# Nanobody mutants against a universal stress protein

The target is a universal stress protein from Betaproteobacteria: MYERILVATDGSELSEQAVTSAIDLAILMKAELVAVKVVHHYPTGYFEGSLLLNQMEVTRLQEQADAEAQRVVDKVKEKALAKGVESTKAVVMKSELVSEAIIEAARNFRCDLIVMASHGRRGIKRLLMGSETLHVLTHSHTPVLVLR

The starting nanobody, numbered sequentially like the target: DVQLVESGGGLVQPGGSLRLSCAASGRTISTLVTGWFRQAPGKEREFVVAIGPGGSWIDAVSLEGRFTISRDNAKNTVYLQINSLRPEDTAVYYCASGRNVGTLFNFKPEDFDYWGQGTLVTVSS

Modelled complex:
């Protein structure tokens, strides 16, 4: 029986299916739900000397991505509460490695199930599995439910 | 045991930036959750930001992304970059670290095993 379910979302249509499934499962199991969006951040100084981007523009783009990620997880929390999930947390994580962050989140938040889509925003529909999802499946010790 | 020493506090003008350091000894901080709390006069300690062993981090939503954490494993040091400083950011800033922080949704002071002495940041008008 699952007690705390992590759902990883990027706001895409495929991830909305994962969100819906995670919410339904949380209701059925009377489990807590943790909605996570991981935002990719580049290492400090990665773009120094770039003719294409400067530090100020990189900072602004990252701030925009962080704000959008917060809106995405807040919508999941609103949806979960409306459907009667007892406890839902909305978390934005920042990381240089997105798939590692998902695995780390499941451990740190003590989740016993990871729910995610087979592809992210940039997924190729013909491929069986996106690279982030495959990495999580390969390296996670936490059970993973993949929605396609 | 882990010892944490904060530095870099001081007086800054609104809109300015400040970088705080937290030097750790006794254990490698890359195996720990390390983060920052702050305590304004008359208030309880509140969570600011924390970085996990894998290098992922979470910041308090109320701080609107103005607080960034980084880690230098070679120096066993964690940094807090504070941007767009406001008078309400005036507080004592504490570095904290723990091995297994089991309830991480809203980091609470009791979730952390080791604490520094704090460094004062004052944002003047």
């Amino acid at each position: 029986m699952y007690e705390r379910i992590l759902v990883a979302t990027d706001g895409s249509e495929l991830s909305e299916q994962a969100v819906t499934s995670a919410i339904d499962l949380a209701i059925l199991m009377k489990a807590e739900l943790v909605a996570v969006k991981v935002v990719h951040h580049y290492p400090t100084g990665y773009f120094e000397g770039s003719l294409l981007l400067n530090q100020m523009e990189v900072t602004r783009l990252q701030e925009q991505a962080d704000a959008e990620a917060q809106r995405v997880v807040d919508k999941v929390k609103e949806k979960a509460l409306a459907k009667g999930v007892e406890s839902t947390k909305a978390v934005v994580m920042k990381s240089e490695l997105v798939s590692e962050a998902i695995i780390e989140a499941a451990r740190n938040f003590r989740c016993d199930l990871i729910v995610m889509a087979s592809h992210g925003r940039r997924g190729i529909k013909r491929l069986l599995m996106g690279s982030e999802t495959l990495h999580v499946l390969t390296h996670s010790h936490t059970p993973v439910l993949v929605l396609r | 045991d882990v010892q944490l020493v904060e530095s870099g506090g001081g007086l800054v003008q609104p809109g300015g930036s400040l970088r705080l350091s937290c030097a750790a000894s006794g254990r490698t901080i890359s195996t720990l959750v390390t983060g920052w709390f702050r305590q304004a006069p008359g208030k309880e300690r509140e969570f600011v930001v924390a970085i996990g062993p894998g290098g992922s981090w979470i910041d308090a939503v109320s701080l609107e992304g103005r607080f960034t954490i980084s880690r230098d494993n070679a120096k066993n040091t964690v940094y807090l970059q504070i941007n767009s400083l406001r008078p309400e950011d005036t507080a004592v800033y504490y570095c904290a670290s723990g091995r297994n922080v089991g309830t991480l949704f809203n980091f609470k002071p009791e979730d952390f095993d080791y604490w520094g002495q704090g460094t004062l940041v004052t944002v003047s008008s």

All structures and binding effects here are computed, not measured, and may be mistaken.

## Gly52→Ala/Asn100→Ser

What follows from Gly52→Ala in the binder's CDR2 and Asn100→Ser in CDR3? The original residues only graze target Glu104 and Arg110, respectively.

Predicted binding is essentially unchanged, so the starting design remains the running best. Ala52 rests against Glu104 and Ser100 hydrogen-bonds to target Asn108, but binder Leu104 loses its packing with target Phe109, perhaps offsetting those additions.

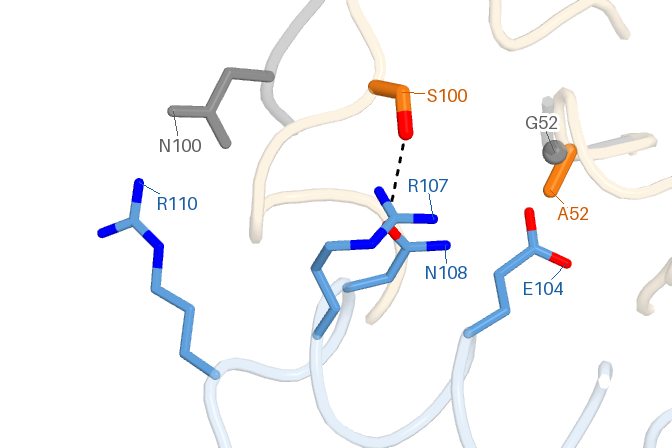
Gly52→Ala/Asn100→Ser near Glu104, Asn108 and Arg110, with old side chains gray, new ones orange and target residues blue. Each close-up shows one of several predicted models, with close polar atoms joined by dashes; some don't hold up in repeat predictions, and the text doesn't count them.

## Gly52→Lys/Trp57→Val

How does CDR2 respond to Gly52→Lys/Trp57→Val? Gly52 skims target Glu104, while Trp57 lies against target His41, Lys94 and Ser95 and pairs its backbone with that of Lys94.

The calculation strongly disfavors this mutant and finds no reliable binding pose. Valine cannot cover the surface an indole ring does, and lysine may be too long for position 52.

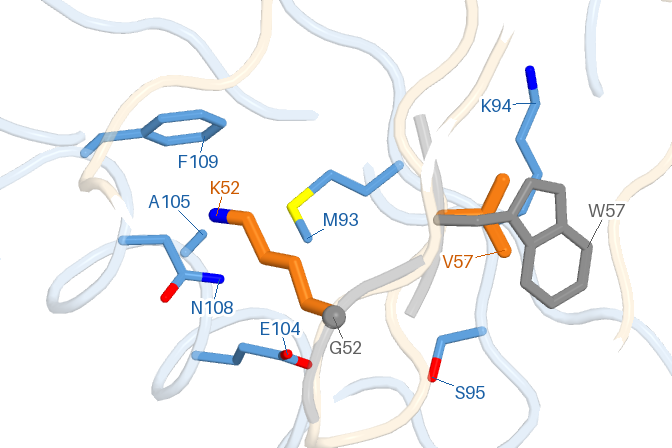
Gly52→Lys/Trp57→Val overlaid on the earlier pose, near target Lys94, Ser95 and Glu104.

## Gly55→Phe/Gly102→Asp

What if two binder glycines acquire side chains? Gly55 in CDR2 lightly touches target Lys94 and Glu104, and Gly102 in CDR3 brushes target Asn108.

The result is a large predicted loss, with the binder's placement uncertain. A phenyl ring may crowd the CDR2 turn, or aspartate may suit CDR3 poorly.

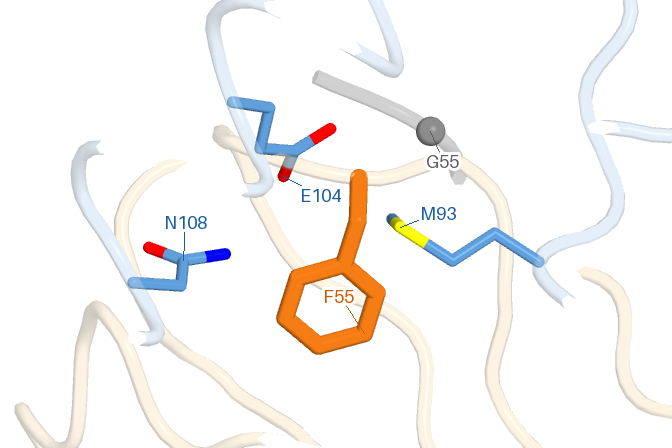
Gly55→Phe overlaid on the earlier pose, near target Met93, Glu104 and Asn108.

## Asn100→Asp/Asn106→Asp

What does negative charge do in CDR3? Binder Asn100 just reaches target Arg110, and Asn106 has no lasting contact.

Predicted binding is improved, and this mutant becomes the running best. Asp106 forms a salt bridge with target Lys89, while Asp100 still only grazes Arg110. Both changes add charge with little alteration in shape, which probably suits these basic neighbors.

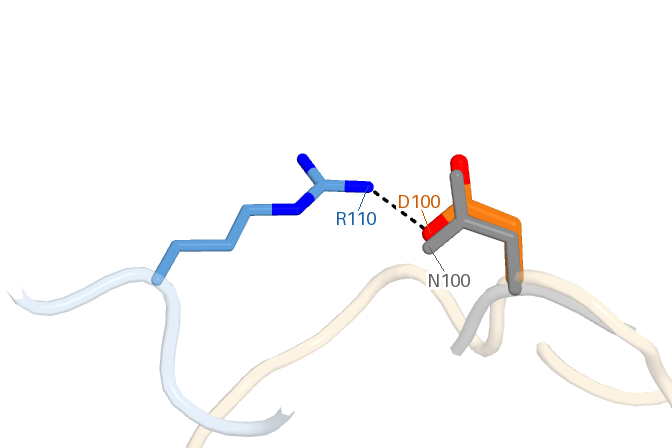
Asn100→Asp beside target Arg110.

## Gly54→Asn/Trp57→Glu

How do polar replacements fare in CDR2? Binder Gly54 hydrogen-bonds through its backbone to target Glu104, and Trp57 covers target His41, Lys94 and Ser95.

This mutant scores far below the running best and has no dependable pose. Glutamate could in principle attract Lys94, but it gives up the ring's broad packing surface. Asn54 may also disturb the turn.

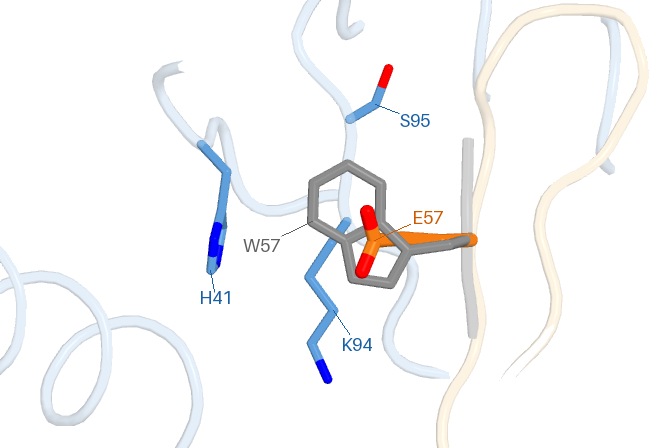
Trp57→Glu overlaid on the earlier pose, near target His41, Lys94 and Ser95.

## Gly52→Pro/Gly98→Ala

What comes of making both loops less flexible? In the binder's CDR2, Gly52 grazes target Glu104; in CDR3, Gly98 has no steady target partner.

The pair is predicted to stabilize the complex and is carried forward. Pro52 only brushes target Asn108 and Ala98 makes no lasting contact, so the benefit may lie in loop shape. The backbone of binder Pro53 now hydrogen-bonds to Asn108, and Gly55 takes over from Gly54 in bonding to Glu104. Binder Asp59 adds packing on target Lys94, although binder Ser56 and Phe105 lose their respective contacts with target Ser95 and Arg4.

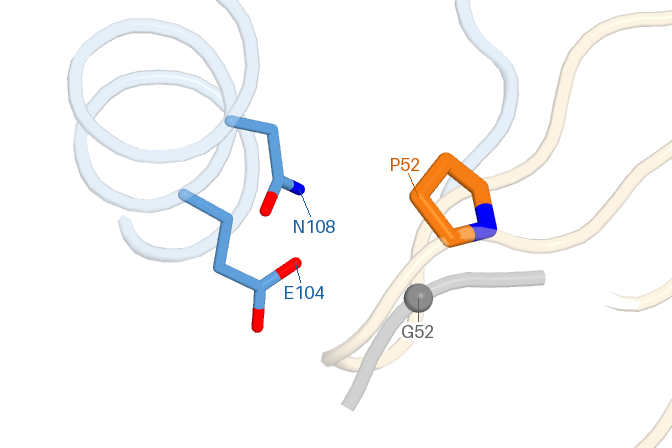
Gly52→Pro beside target Glu104 and Asn108.

## Asp59→Asn/Gly102→Ala

What is the effect of Asp59→Asn in CDR2 with Gly102→Ala in CDR3? Binder Asp59 packs and forms a salt bridge with target Lys94, but also sits near the like-charged target Asp66. Gly102 skims target Arg4, Asn108 and Arg110.

Predicted binding is sharply reduced. Asn59 retains only a hydrogen bond to Lys94, and Ala102 leans on Arg110. Losing the salt bridge plausibly costs more than relief from Asp66 repays, though neither change is tried alone.

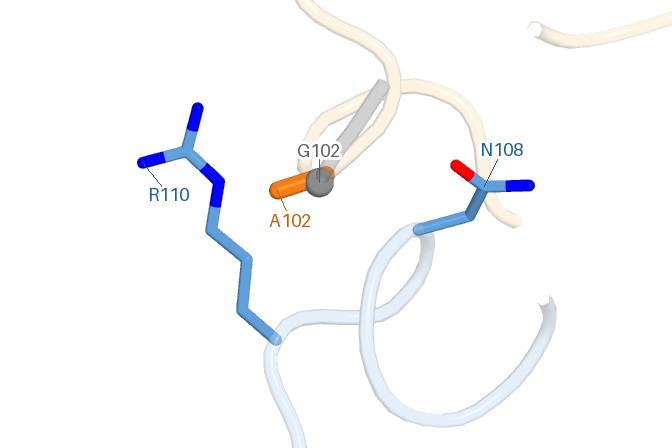
Gly102→Ala beside target Asn108 and Arg110.

## Gly54→His/Phe105→Tyr

What happens with Gly54→His in CDR2 and Phe105→Tyr in CDR3? Binder Gly54 now only grazes target Glu104, while Phe105 nestles among target Val34, Lys89, Val91 and Phe109.

The mutant is heavily disfavored by the calculation, which cannot place it with confidence. Tyrosine's hydroxyl may lack a partner in this largely nonpolar pocket, or histidine may strain the CDR2 turn.

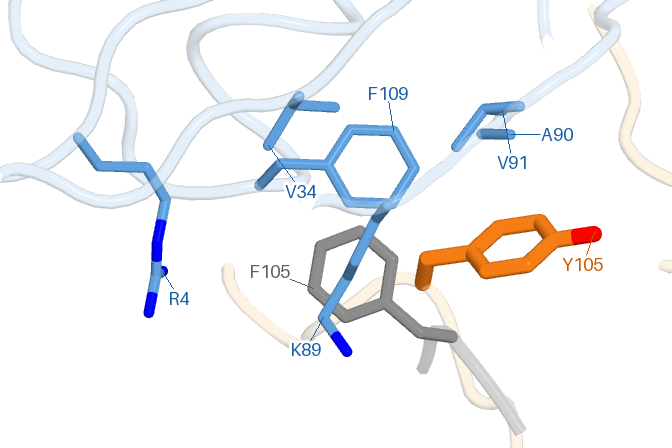
Phe105→Tyr among target Val34, Lys89, Val91 and Phe109.

## Ser56→Tyr/Ile58→Met

How do longer side chains fare at binder positions 56 and 58 in CDR2? Ser56 sits against target Ala101 and hydrogen-bonds to Glu104 through both backbone and side chain. Ile58 rests on target Val91 and Met93.

They are predicted to destabilize the complex severely, leaving no trustworthy pose. Tyrosine probably cannot fit where serine meets the target helix, and methionine trades isoleucine's compact shape for flexibility.

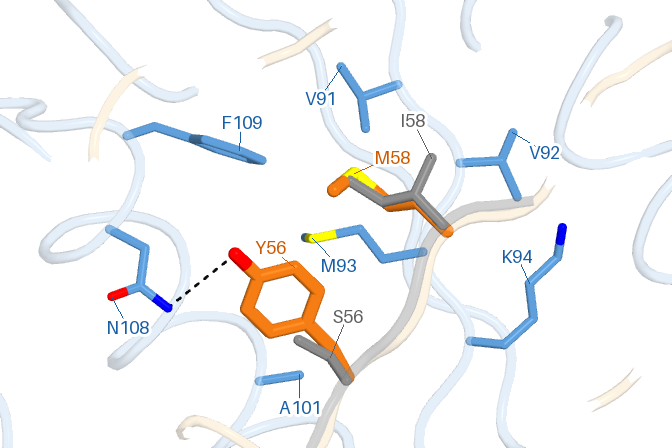
Ser56→Tyr/Ile58→Met near target Val91, Met93 and Ala101.

## Gly55→Asp/Gly102→His

What about aspartate at position 55 in CDR2 and histidine at 102 in CDR3? Binder Gly55 makes a backbone hydrogen bond to target Glu104, and Gly102 lies loosely by target Arg4, Asn108 and Arg110.

A large predicted loss follows, and the binding pose is unresolved. Asp55 could repel Glu104, but the earlier phenylalanine mutant suggests that any bulk here may be unwelcome. Both mutants also enlarge position 102, so the cause stays open.

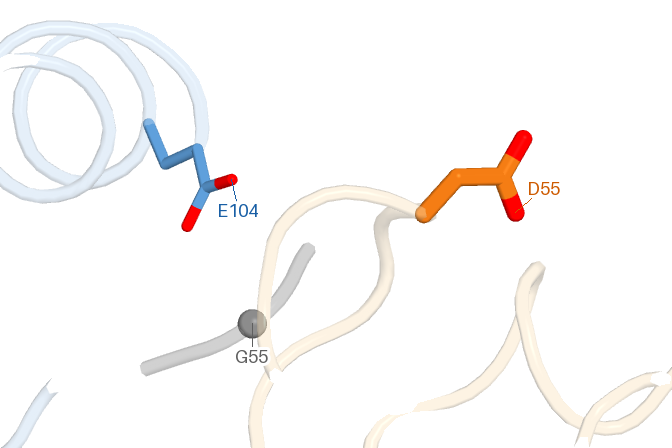
Gly55→Asp overlaid on the earlier pose, beside target Glu104.

## Trp57→Tyr/Phe105→Gln

What if both of these binder aromatics are exchanged? Trp57 in CDR2 spans target His41, Lys94 and Ser95, and Phe105 in CDR3 contacts target Val34, Lys89, Val91 and Phe109.

The mutant scores below the running best. Tyr57 keeps the backbone pairing and packing with Lys94 and hydrogen-bonds to His41, but no longer packs against His41 or Ser95. Gln105 packs only against Lys89. Reduced nonpolar coverage at both sites is the likely cost.

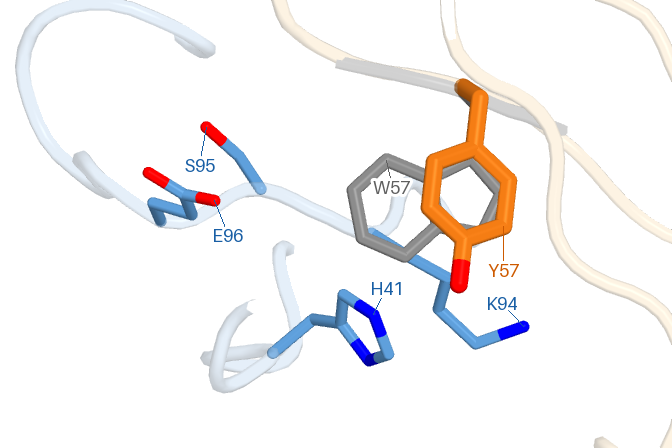
Trp57→Tyr near target His41, Lys94 and Ser95.

## Gly55→His/Ser56→Glu

How does the CDR2 turn take Gly55→His/Ser56→Glu? Both original residues hydrogen-bond to target Glu104, and Ser56 also touches target Ala101.

Predicted binding falls steeply, with no convincing pose. Both changes add bulk close to the target helix, and Glu56 replaces a hydroxyl that can donate to Glu104 with a like charge.

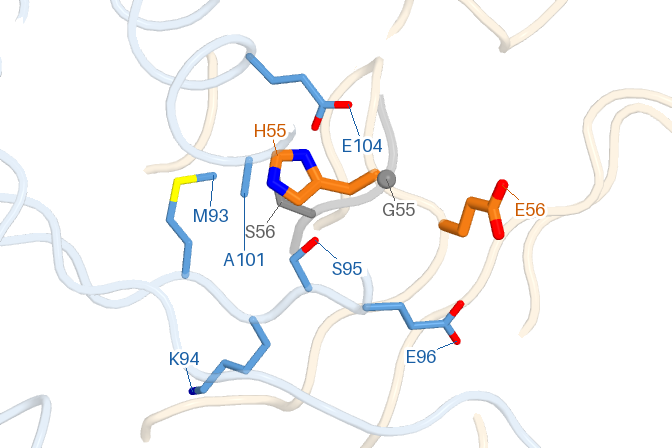
Gly55→His/Ser56→Glu overlaid on the earlier pose, near target Ala101 and Glu104.

## Ser56→Arg/Gly102→Ser

What does Ser56→Arg in CDR2 do alongside Gly102→Ser in CDR3? Binder Ser56 contacts target Ala101 and Glu104, while Gly102 brushes target Arg4, Asn108 and Arg110.

The calculation strongly disfavors the pair and settles on no reliable pose. Arginine's charge complements Glu104, yet tyrosine, glutamate and arginine at position 56 all accompany large predicted losses. That points to size as the limit, although Ser102 may contribute.

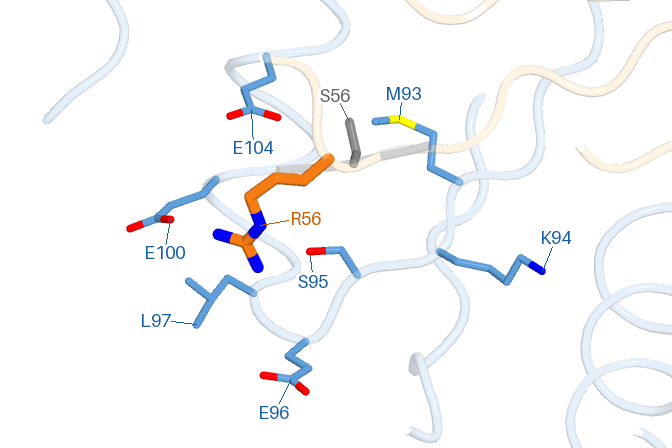
Ser56→Arg near target Glu100 and Glu104.

## Val101→Thr/Gly102→Ala

What follows from two small neighboring changes in CDR3? Binder Val101 grazes target Asn108 and Phe109, and Gly102 skims target Arg4, Asn108 and Arg110.

This is a predicted gain, and the mutant becomes the running best. Thr101, shaped like valine but bearing a hydroxyl, packs against Asn108 and hydrogen-bonds to its backbone, a plausible source of the gain. Ala102 has no steady contact. Binder Phe105 regains target Arg4 but loses Val91, and Asp59 stops packing against target Lys94. Since Ala102 is tolerated here, Asp59→Asn looks the likelier cause of the earlier predicted loss.

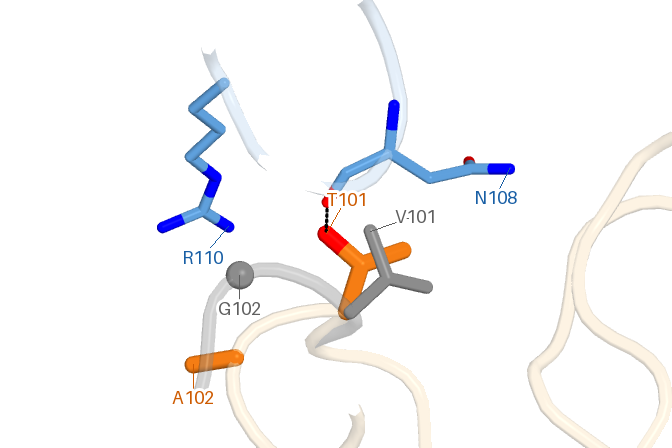
Val101→Thr/Gly102→Ala beside target Asn108 and Arg110.

## Ile58→Ser/Phe105→Leu

How do smaller side chains fare at two hydrophobic binder positions? Ile58 in CDR2 covers target Val91 and Met93. Phe105 in CDR3 lies against target Arg4, Lys89 and Phe109, with a backbone hydrogen bond to Lys89.

The mutant scores far below the running best, and its pose is uncertain. Serine probably leaves the nonpolar strand surface uncovered, while leucine may not fill the space as a flat ring does.

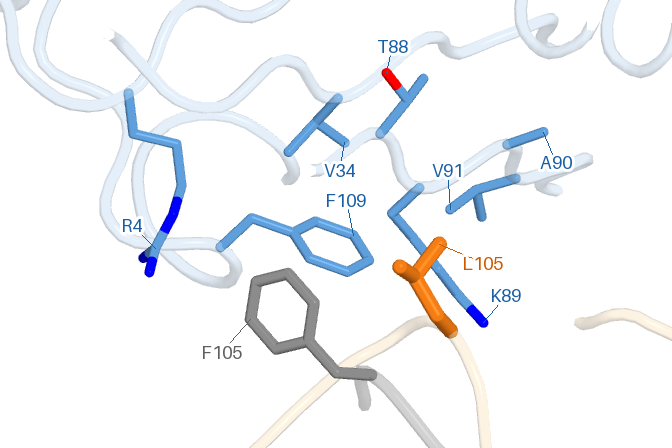
Phe105→Leu overlaid on the earlier pose, near target Arg4, Lys89 and Phe109.

## Thr103→Val/Leu104→Gly

What is the effect of Thr103→Val/Leu104→Gly in CDR3? Binder Thr103 has no steady contact, whereas Leu104 presses against target Asn108 and Phe109.

The pair is predicted to destabilize the complex greatly. Val103 barely reaches Asn108, and Gly104 only grazes leucine's former partners. CDR2 contacts shift too: Pro52 packs against target Glu104 and Asn108, Gly54 replaces Gly55 in bonding to Glu104, Pro53 loses its bond to Asn108, and Ile58 leaves target Val91. Removing leucine probably both opens a gap and loosens the loop.

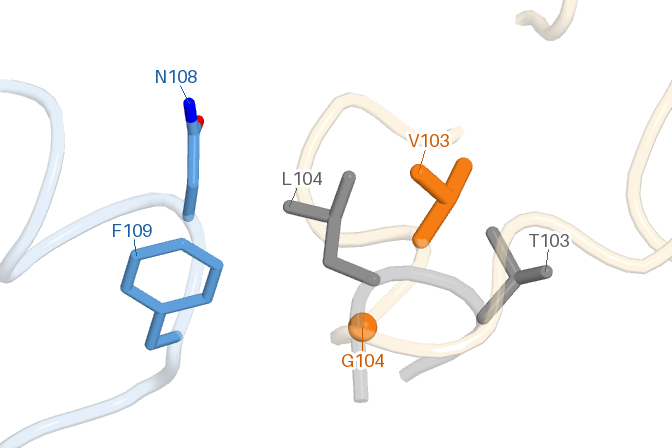
Thr103→Val/Leu104→Gly beside target Asn108 and Phe109.

## What the target wants from a binder

The best design overall carries Gly52→Pro/Gly98→Ala/Asn100→Asp/Val101→Thr/Gly102→Ala/Asn106→Asp. It scores far above the start, with a confidently predicted interface.

Its sequence is: DVQLVESGGGLVQPGGSLRLSCAASGRTISTLVTGWFRQAPGKEREFVVAIPPGGSWIDAVSLEGRFTISRDNAKNTVYLQINSLRPEDTAVYYCASARDTATLFDFKPEDFDYWGQGTLVTVSS

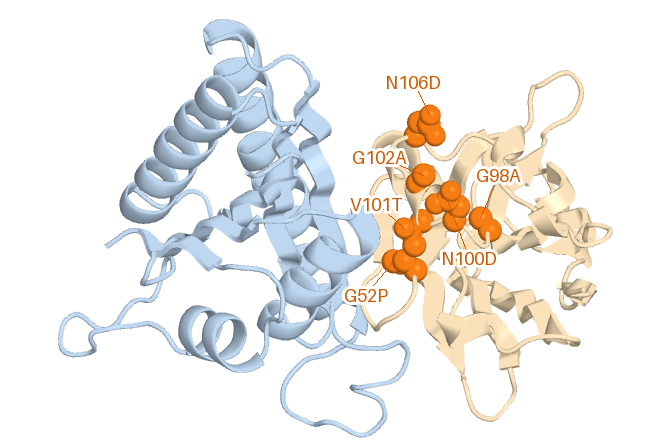
The final complex, with the target pale blue, the binder pale orange and side chains that differ from the start as orange spheres.

Because the changes come in pairs, preferences at single positions are inferences. In CDR2, the predictions favor a compact turn, with Pro52, Gly54, Gly55 and Ser56 positioning hydrogen bonds to target Glu104 and Asn108. Along the target strands they favor a broad ring at binder Trp57 over His41, Lys94 and Ser95, a branched hydrophobe at Ile58 over Val91 and Met93, and an acid at Asp59 for Lys94. Framework Val61 touches target Gln70 but is never varied.

In CDR3, they favor a small hydroxyl side chain at Thr101 for target Asn108, with hydrophobic Leu104 and aromatic Phe105 against target Phe109. Acids suit the basic surroundings: binder Asp100 forms a salt bridge with target Arg110 in the final model, although the earlier bridge from Asp106 to Lys89 is not among its contacts.

The predictions argue against adding bulk at binder positions 54 to 56, neutralizing Asp59, or making Trp57, Ile58, Leu104 or Phe105 smaller or more polar. They favor keeping those contacts while stiffening the loops and making modest polar changes around them.